# Reading a nanobody interface, swap by swap

The nanobody covered a largely helical surface of the nitrile hydratase activator from Actinomycetes, where nonpolar side chains lay among polar and charged ones, bordered by loops. The structures here were predicted, and every binding outcome was computed from them rather than measured.

Target sequence: MSEDTLTDRLPATGTAAPPRDNGELVFTEPWEATAFGVAIALSDQKSYEWEFFRQRLIHSIAEANGCEAYYESWTKALEASVVDSGLISEDEIRERMESMAIID

Starting nanobody: QVQLQESGGGLVQPGGSLRLSCAASGYISEYDILNWVRQAPGEGREWVSGIMRRGGLKYYADSVKGRFTIARDNVKNTLYLLMDSLKSDDTAVYYCARVDILGDILSLGTYWGQGTQVTVSS

Modelled complex:
């Protein structure tokens, strides 16, 4: 049985639901897809549980109070998750997120 | 480690079609992101499209949505860009690029091919 689908992690509705167009995930910038992929990969590799990240995502979205793009909140949640889990320092992850596949 | 080589560029008339290929040597994980990026003469690089096999995700810049299709052949380890309804504004060198999500989370490097020229001219 394959139980680790993105459907279980990515709600279709609500404040934590990622942007979709016609039911399919959309990314407007390449860094958004990279941040998405890092968060998924770290959870799949058991660096943290998905619920650990999800709680930080919900918090980040609530803290933004509608004033930032979804993947900005996602990136903040990712930073919090990797720092809180002891994987890397906050400065290190921010530098790497800014350098990921972002085209000048 | 992973090397990328683009091909399939050429001269085409407006409204025409082309298929670009990017052959990858070496392992590409399901988390890696493969992109097409283009650079017109005298301009900066412009992201075109990306694909991530994890989750079946394909995504496009607004400027090409509906006209370009990204695809991957996992058996041949090859990335494709199918370009339809080409316009003069699509003239550029097209690069494939790989973001290595799993190789080293701390490095998160981007690896580039050499590029292939696409020219749309009457």

Numbering runs sequentially along each chain, without an antibody scheme. Each mutant was made from and compared with the reference, the best design up to that point. All swaps were in the binder, whose recognition loops are called CDR1, CDR2 and CDR3.

## Y to L at position 59

Predicted affinity was far lower with this CDR2 swap. Tyrosine had rested against target F27 and A33, whereas the mutant could not be placed reliably. Leucine may have been a poor substitute for a broad ring beside the target's phenylalanine.

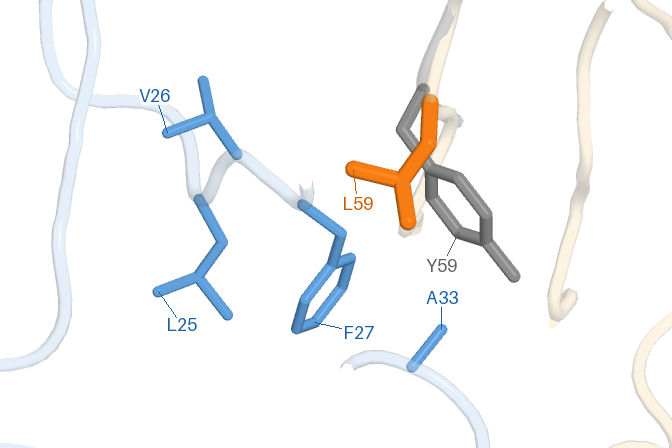
Y to L at position 59 on the earlier pose, with the old side chain gray, the new one orange, and target residues including F27 and A33 blue. Each close-up shows one of several predicted models, with close polar atoms joined by dashes; the discussion ignores those that don't recur across predictions.

## I to Y at position 101 and L to Q at position 106

These CDR3 swaps were predicted to be strongly deleterious. Binder I101 had touched target V38, while L106 met target I88 and R96. No trustworthy pose emerged, so added bulk, added polarity or both could have been responsible.

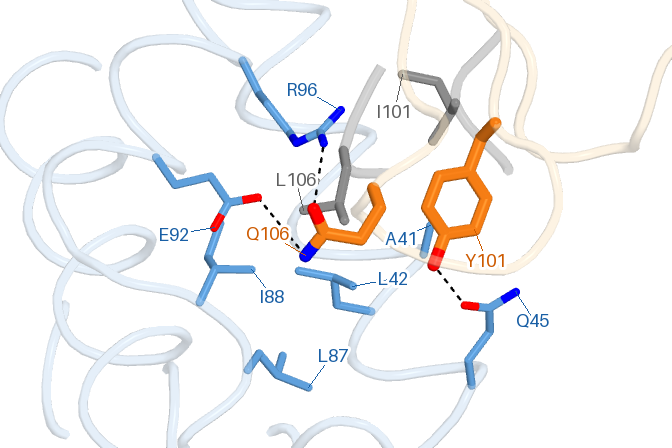
I to Y at position 101 and L to Q at position 106, with target L42, I88 and R96.

## V to Q at position 99 and G to P at position 103

Predicted binding improved with this CDR3 pair, and the mutant became the reference. Valine had only grazed target T34. Glutamine hydrogen-bonded to it and to the backbone of target M100, and also lay against target I102. Proline brushed target A41, L42 and Q45, where glycine had made no lasting contact. The amide plausibly satisfied polar groups while proline stiffened the loop, but neither swap was tested alone.

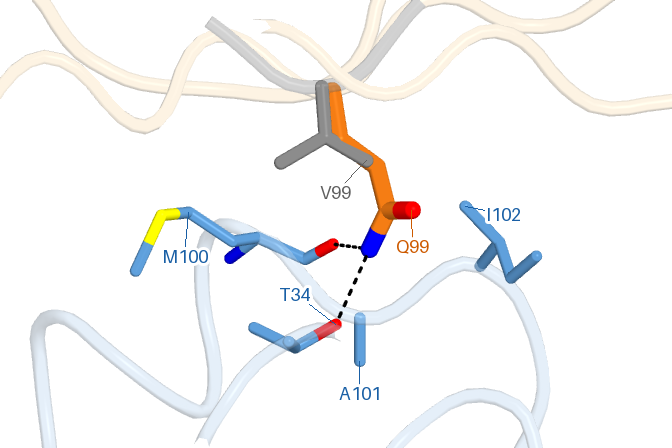
V to Q at position 99, with target T34, M100 and I102.

## D to F at position 100 and L to V at position 108

Together, these CDR3 swaps lowered predicted affinity. Phenylalanine lost aspartate's faint contact with target M100. Valine met target T34 and M100 instead of R96, and binder T110 lost its hydrogen bond to the target backbone. The cost could not be assigned to either swap.

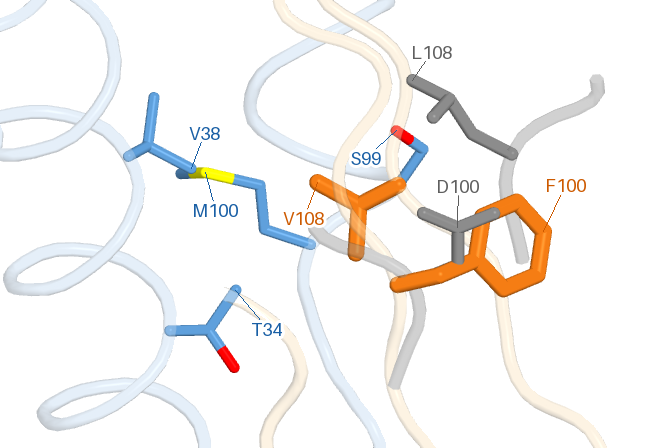
L to V at position 108 and D to F at position 100 near target T34, V38 and M100, with the old binder laid onto the new pose.

## R to Y at position 54

This CDR2 swap was predicted to be neutral and was not kept. Arginine had touched target L6 and formed a salt bridge with D44, but sat near the target's positive R9. Tyrosine lay against target M1, L6, F36 and I40. Wider packing and relief from repulsion may have offset the lost bridge.

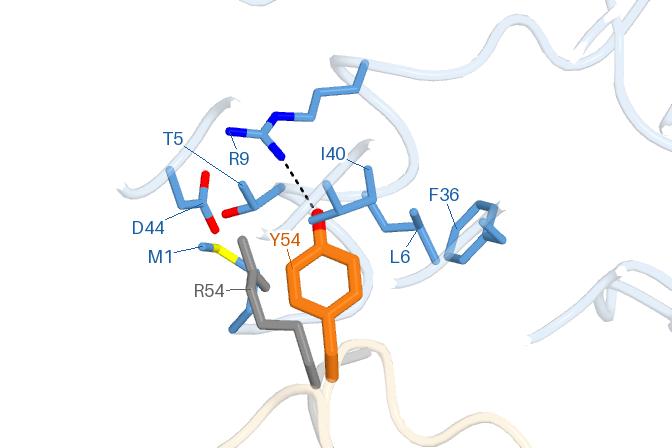
R to Y at position 54, with target L6, R9, F36, I40 and D44.

## M to F at position 52 and G to E at position 109

Predicted affinity was higher, and both swaps were carried forward. In CDR2, phenylalanine kept methionine's contacts with target F36 and G37 and added L6, F27 and A33. In CDR3, glycine had skimmed target S99, while glutamate found no stable partner. A ring settling among target aromatics is an appealing explanation, although the pairing left it unproven.

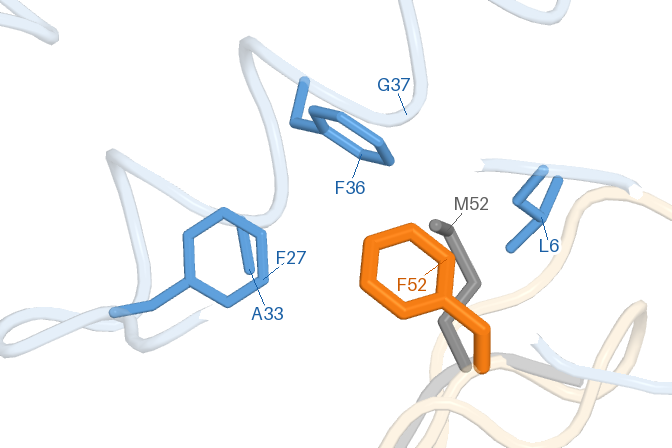
M to F at position 52, with target F27, A33 and F36.

## D to S at position 100

Serine at this CDR3 position was predicted to be beneficial and joined the reference. It only grazed target M100, where aspartate by now had no persistent contact. Binder Q99 gained packing against that methionine, and binder Y31 moved its hydrogen bond from target Q45 to D44. The benefit may have been indirect, with a small, uncharged residue letting its neighbours settle.

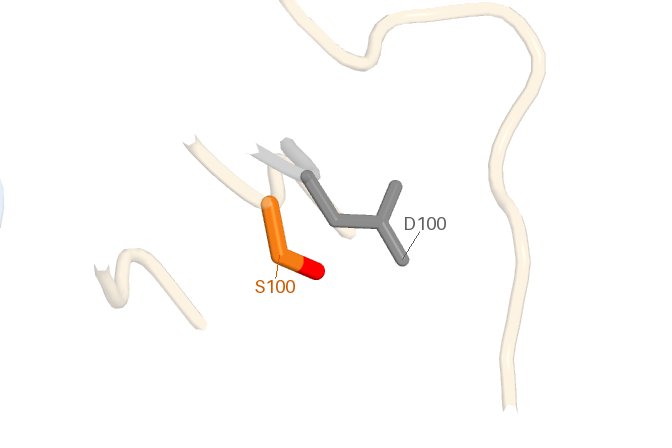
D to S at position 100, with no target residue close enough to draw.

## Y to R at position 59

Predicted binding was greatly reduced by arginine here. The binder adopted another pose, exchanging tyrosine's contacts with target F27 and A33 for contacts with M97 and the like-charged R94. A flexible, charged side chain probably suited the original nonpolar patch poorly.

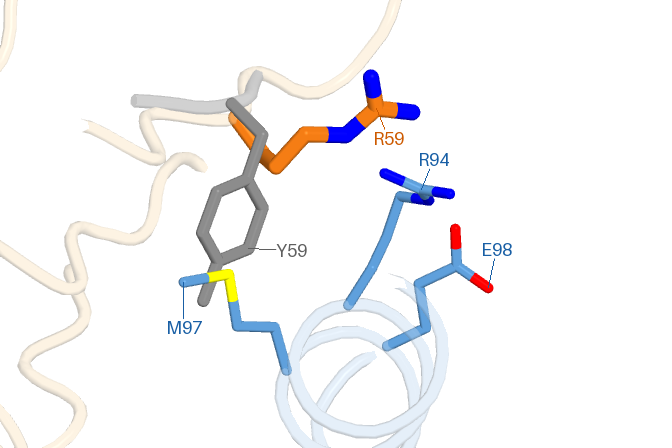
Y to R at position 59 near target R94 and M97, with the old binder laid onto the new pose.

## I to D at position 105

This CDR3 mutant had lower predicted affinity. Isoleucine had lightly touched target R96, and aspartate made a backbone hydrogen bond to it but no salt bridge. Elsewhere, binder Q99 and I101 shifted their packing from target M100 to T34 and G37. The local contacts did not explain the decline.

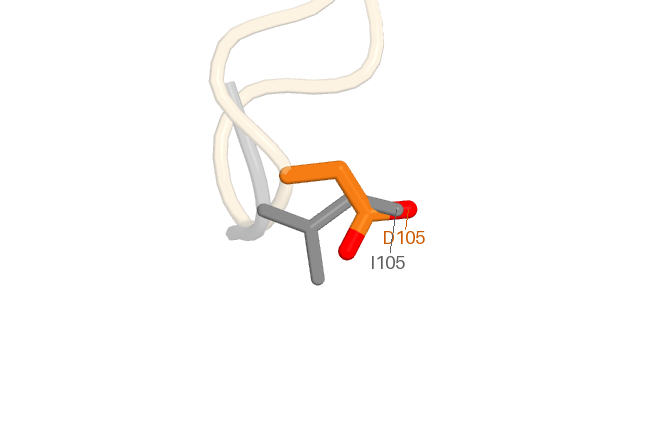
I to D at position 105, with no target residue near enough to show.

## F to L at position 52 and D to G at position 104

The pair was predicted to be deleterious. In an altered pose, leucine met target I93, whereas phenylalanine had covered target F27, A33 and F36. Glycine lost aspartate's contact with target Q45. Either removing the CDR2 ring or loosening CDR3 could have unsettled the fit.

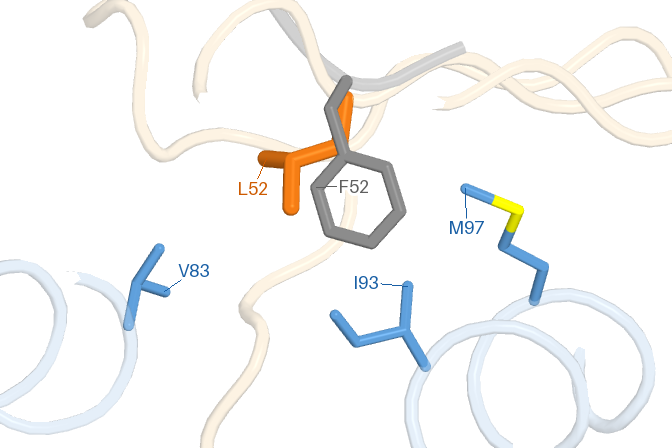
F to L at position 52 near target V83, I93 and M97, with the old binder laid onto the new pose.

## P to M at position 103 and L to E at position 108

Much lower predicted affinity followed these CDR3 swaps. Proline had sat against target A41, L42 and Q45, and leucine against target V38, R96 and M100. The pose changed, leaving methionine just reaching target R96 and glutamate target T75. Burying a charge is usually costly, though losing proline may also have mattered.

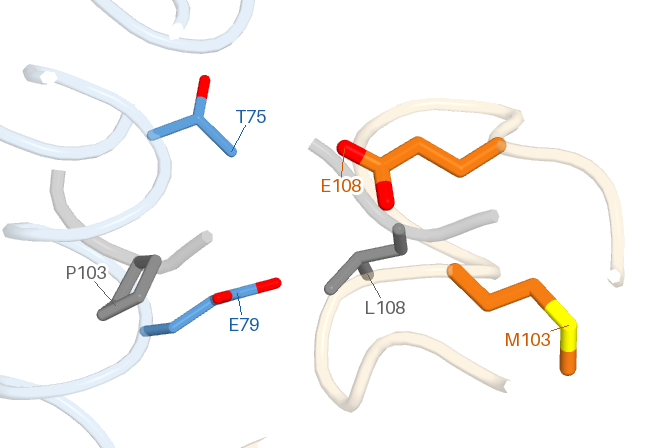
L to E at position 108 and P to M at position 103, with target T75 and E79 and the old binder laid onto the new pose.

## Y to N at position 59

Asparagine was predicted to be highly deleterious, and it gave no dependable pose. Aliphatic, charged and small polar replacements had now all fared badly, suggesting that tyrosine's ring mattered for covering target F27 and A33.

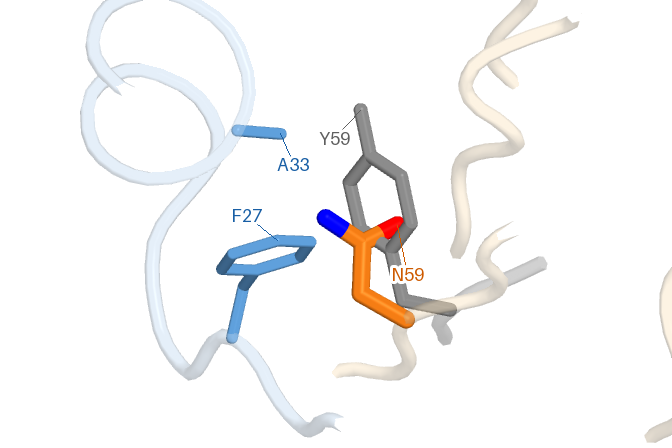
Y to N at position 59, with target F27 and A33.

## L to A at position 108

Trimming this leucine sharply reduced predicted binding. Alanine still touched target M100, but the contacts with target V38 and R96 and the backbone hydrogen bond to S99 disappeared. This single swap isolated the position, and suggested that it needed enough nonpolar bulk to bridge the two helices.

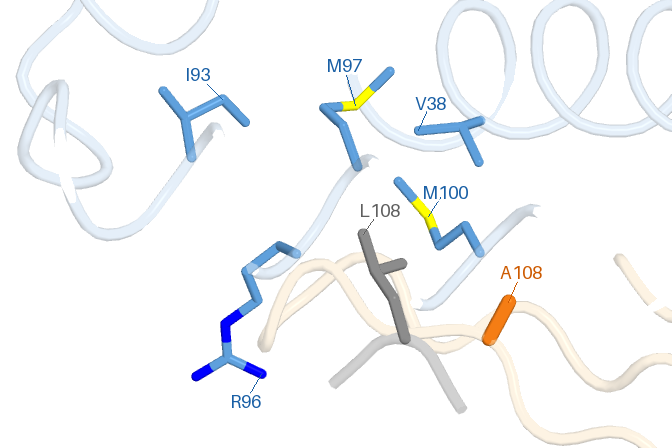
L to A at position 108, with target V38, R96 and M100.

## D to Y at position 104

Predicted affinity was lower with tyrosine at this CDR3 site. Aspartate had rested against target Q45, which the larger ring scarcely reached, and binder Q99 and I101 lost their packing against target M100. The added bulk seemed to find no surface to fill.

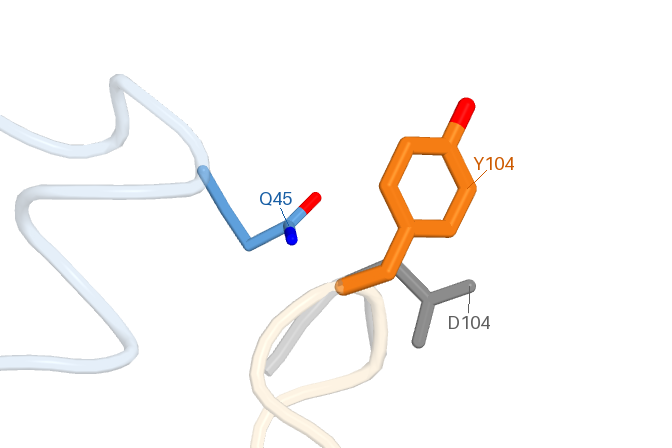
D to Y at position 104, with target Q45.

## Y to Q at position 31 and L to I at position 108

This double mutant showed greatly reduced predicted binding. In CDR1, glutamine stayed against target A41 but lost tyrosine's packing and hydrogen bond with D44. Isoleucine kept target V38 and M100 and gained T34, but lost R96 and the backbone bond to S99. Both sites changed, so neither could take sole blame.

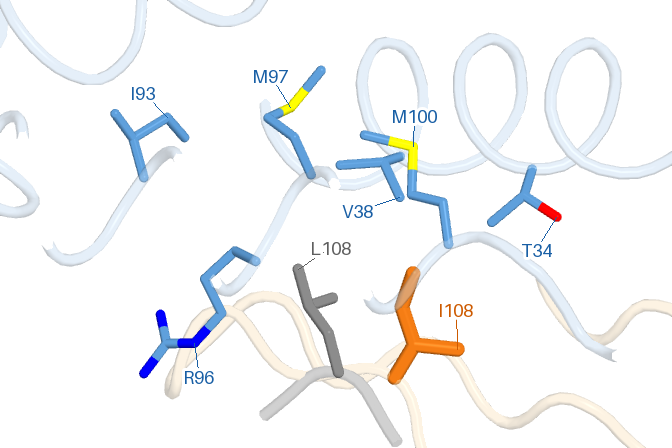
L to I at position 108, with target T34, V38, R96 and M100.

## S to M at position 100 and E to M at position 109

The two methionines were predicted to be deleterious. Serine and glutamate had each brushed target M100, and neither replacement held a contact. Binder Q99 and I101 also lost packing against that target residue. Extra hydrophobicity apparently offered little without a partner surface.

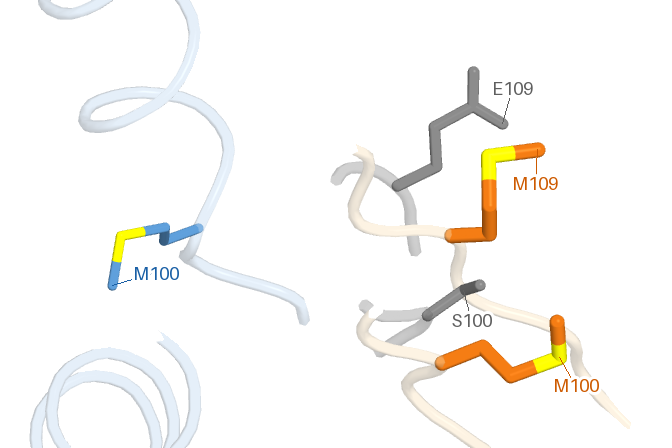
S to M at position 100 and E to M at position 109, with target M100.

## Y to N at position 31

Predicted affinity was far lower after this lone CDR1 swap. Like glutamine before it, asparagine retained target A41 but lost D44. Both amides can donate hydrogen bonds, so tyrosine's advantage probably lay in its reach and flat packing surface.

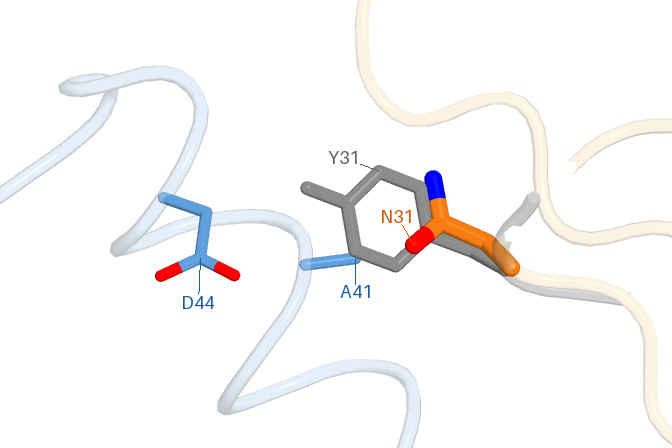
Y to N at position 31, with target A41 and D44.

## L to K at position 57 and P to G at position 103

These swaps severely reduced predicted binding. The CDR2 leucine had lain against target L25 and F27, whereas lysine, in a different pose, formed a salt bridge with target E90. Glycine kept none of proline's contacts. Whichever swap drove the change, the new salt bridge apparently could not make up for the original fit.

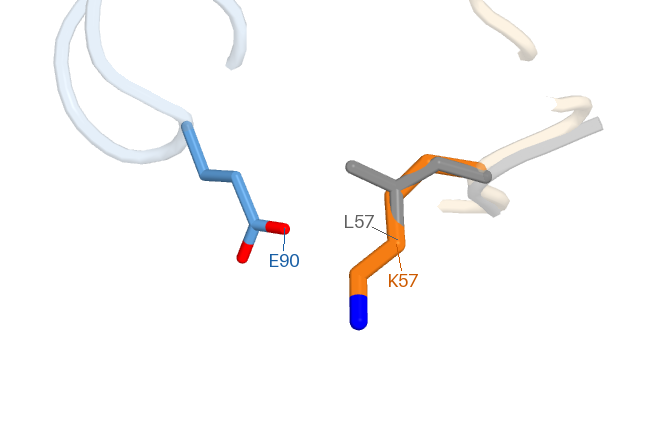
L to K at position 57 near target E90, with the old binder laid onto the new pose.

## R to H at position 54

Histidine was predicted to be strongly deleterious. It gave up arginine's salt bridge with target D44 and touched only L6, while binder L108 lost its backbone bond to target S99. Tyrosine had been tolerated in an earlier reference, perhaps because its larger ring offered compensating packing that histidine could not.

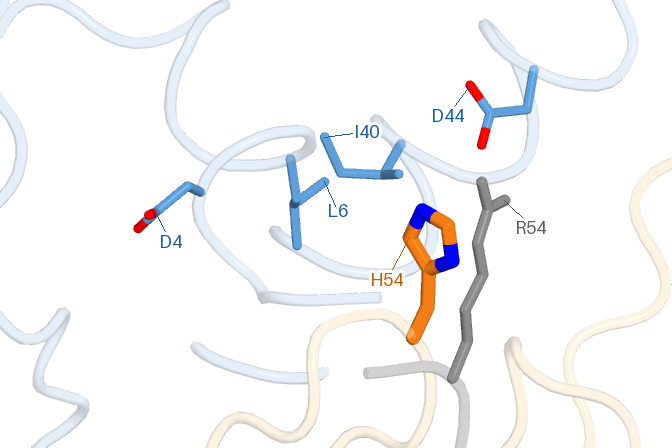
R to H at position 54, with target L6, I40 and D44.

## The resulting design

The best design overall was the reference established by D to S at position 100. It also carried M to F at position 52, V to Q at position 99, G to P at position 103 and G to E at position 109. Its predicted affinity was far higher than the starting nanobody's, and its interface was modelled with confidence.

Final sequence: QVQLQESGGGLVQPGGSLRLSCAASGYISEYDILNWVRQAPGEGREWVSGIFRRGGLKYYADSVKGRFTIARDNVKNTLYLLMDSLKSDDTAVYYCARQSILPDILSLETYWGQGTQVTVSS

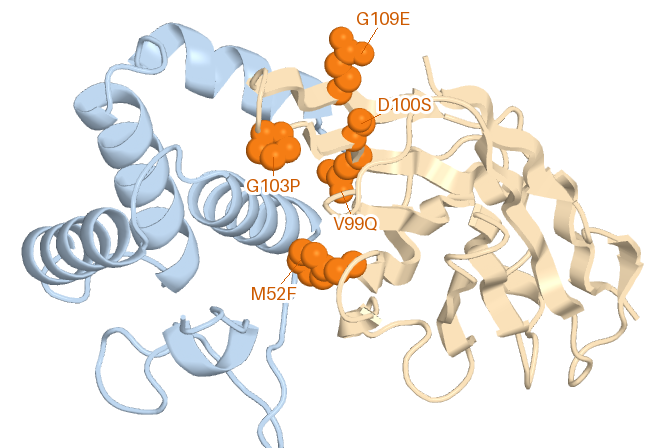
The final complex, with the target pale blue, the binder pale orange, and side chains that differ from the start as orange spheres.

## What this target wants from a binder

The predictions favored nonpolar cover for target L25, F27, A33 and F36, supplied by binder F52, L57 and Y59. The case for an aromatic ring was clearest at position 59, since the other two changed only in pairs. At target D44, they favored a hydrogen bond from binder Y31 and a salt bridge from binder R54, although tyrosine was a workable alternative at 54.

In CDR3, the models preferred leucine at 108, spanning target V38, R96 and M100, along with a small serine at 100, aspartate at 104 and isoleucine at 105. Paired swaps lent less direct support to glutamine at 99 for hydrogen bonding, proline at 103 against the target helix, and aliphatic side chains at 101 and 106.

The predictions argued against removing the rings at binder positions 31 and 59, shrinking 108, putting histidine at 54, placing charges against the nonpolar patches, and adding bulk where the target offered nothing to meet it.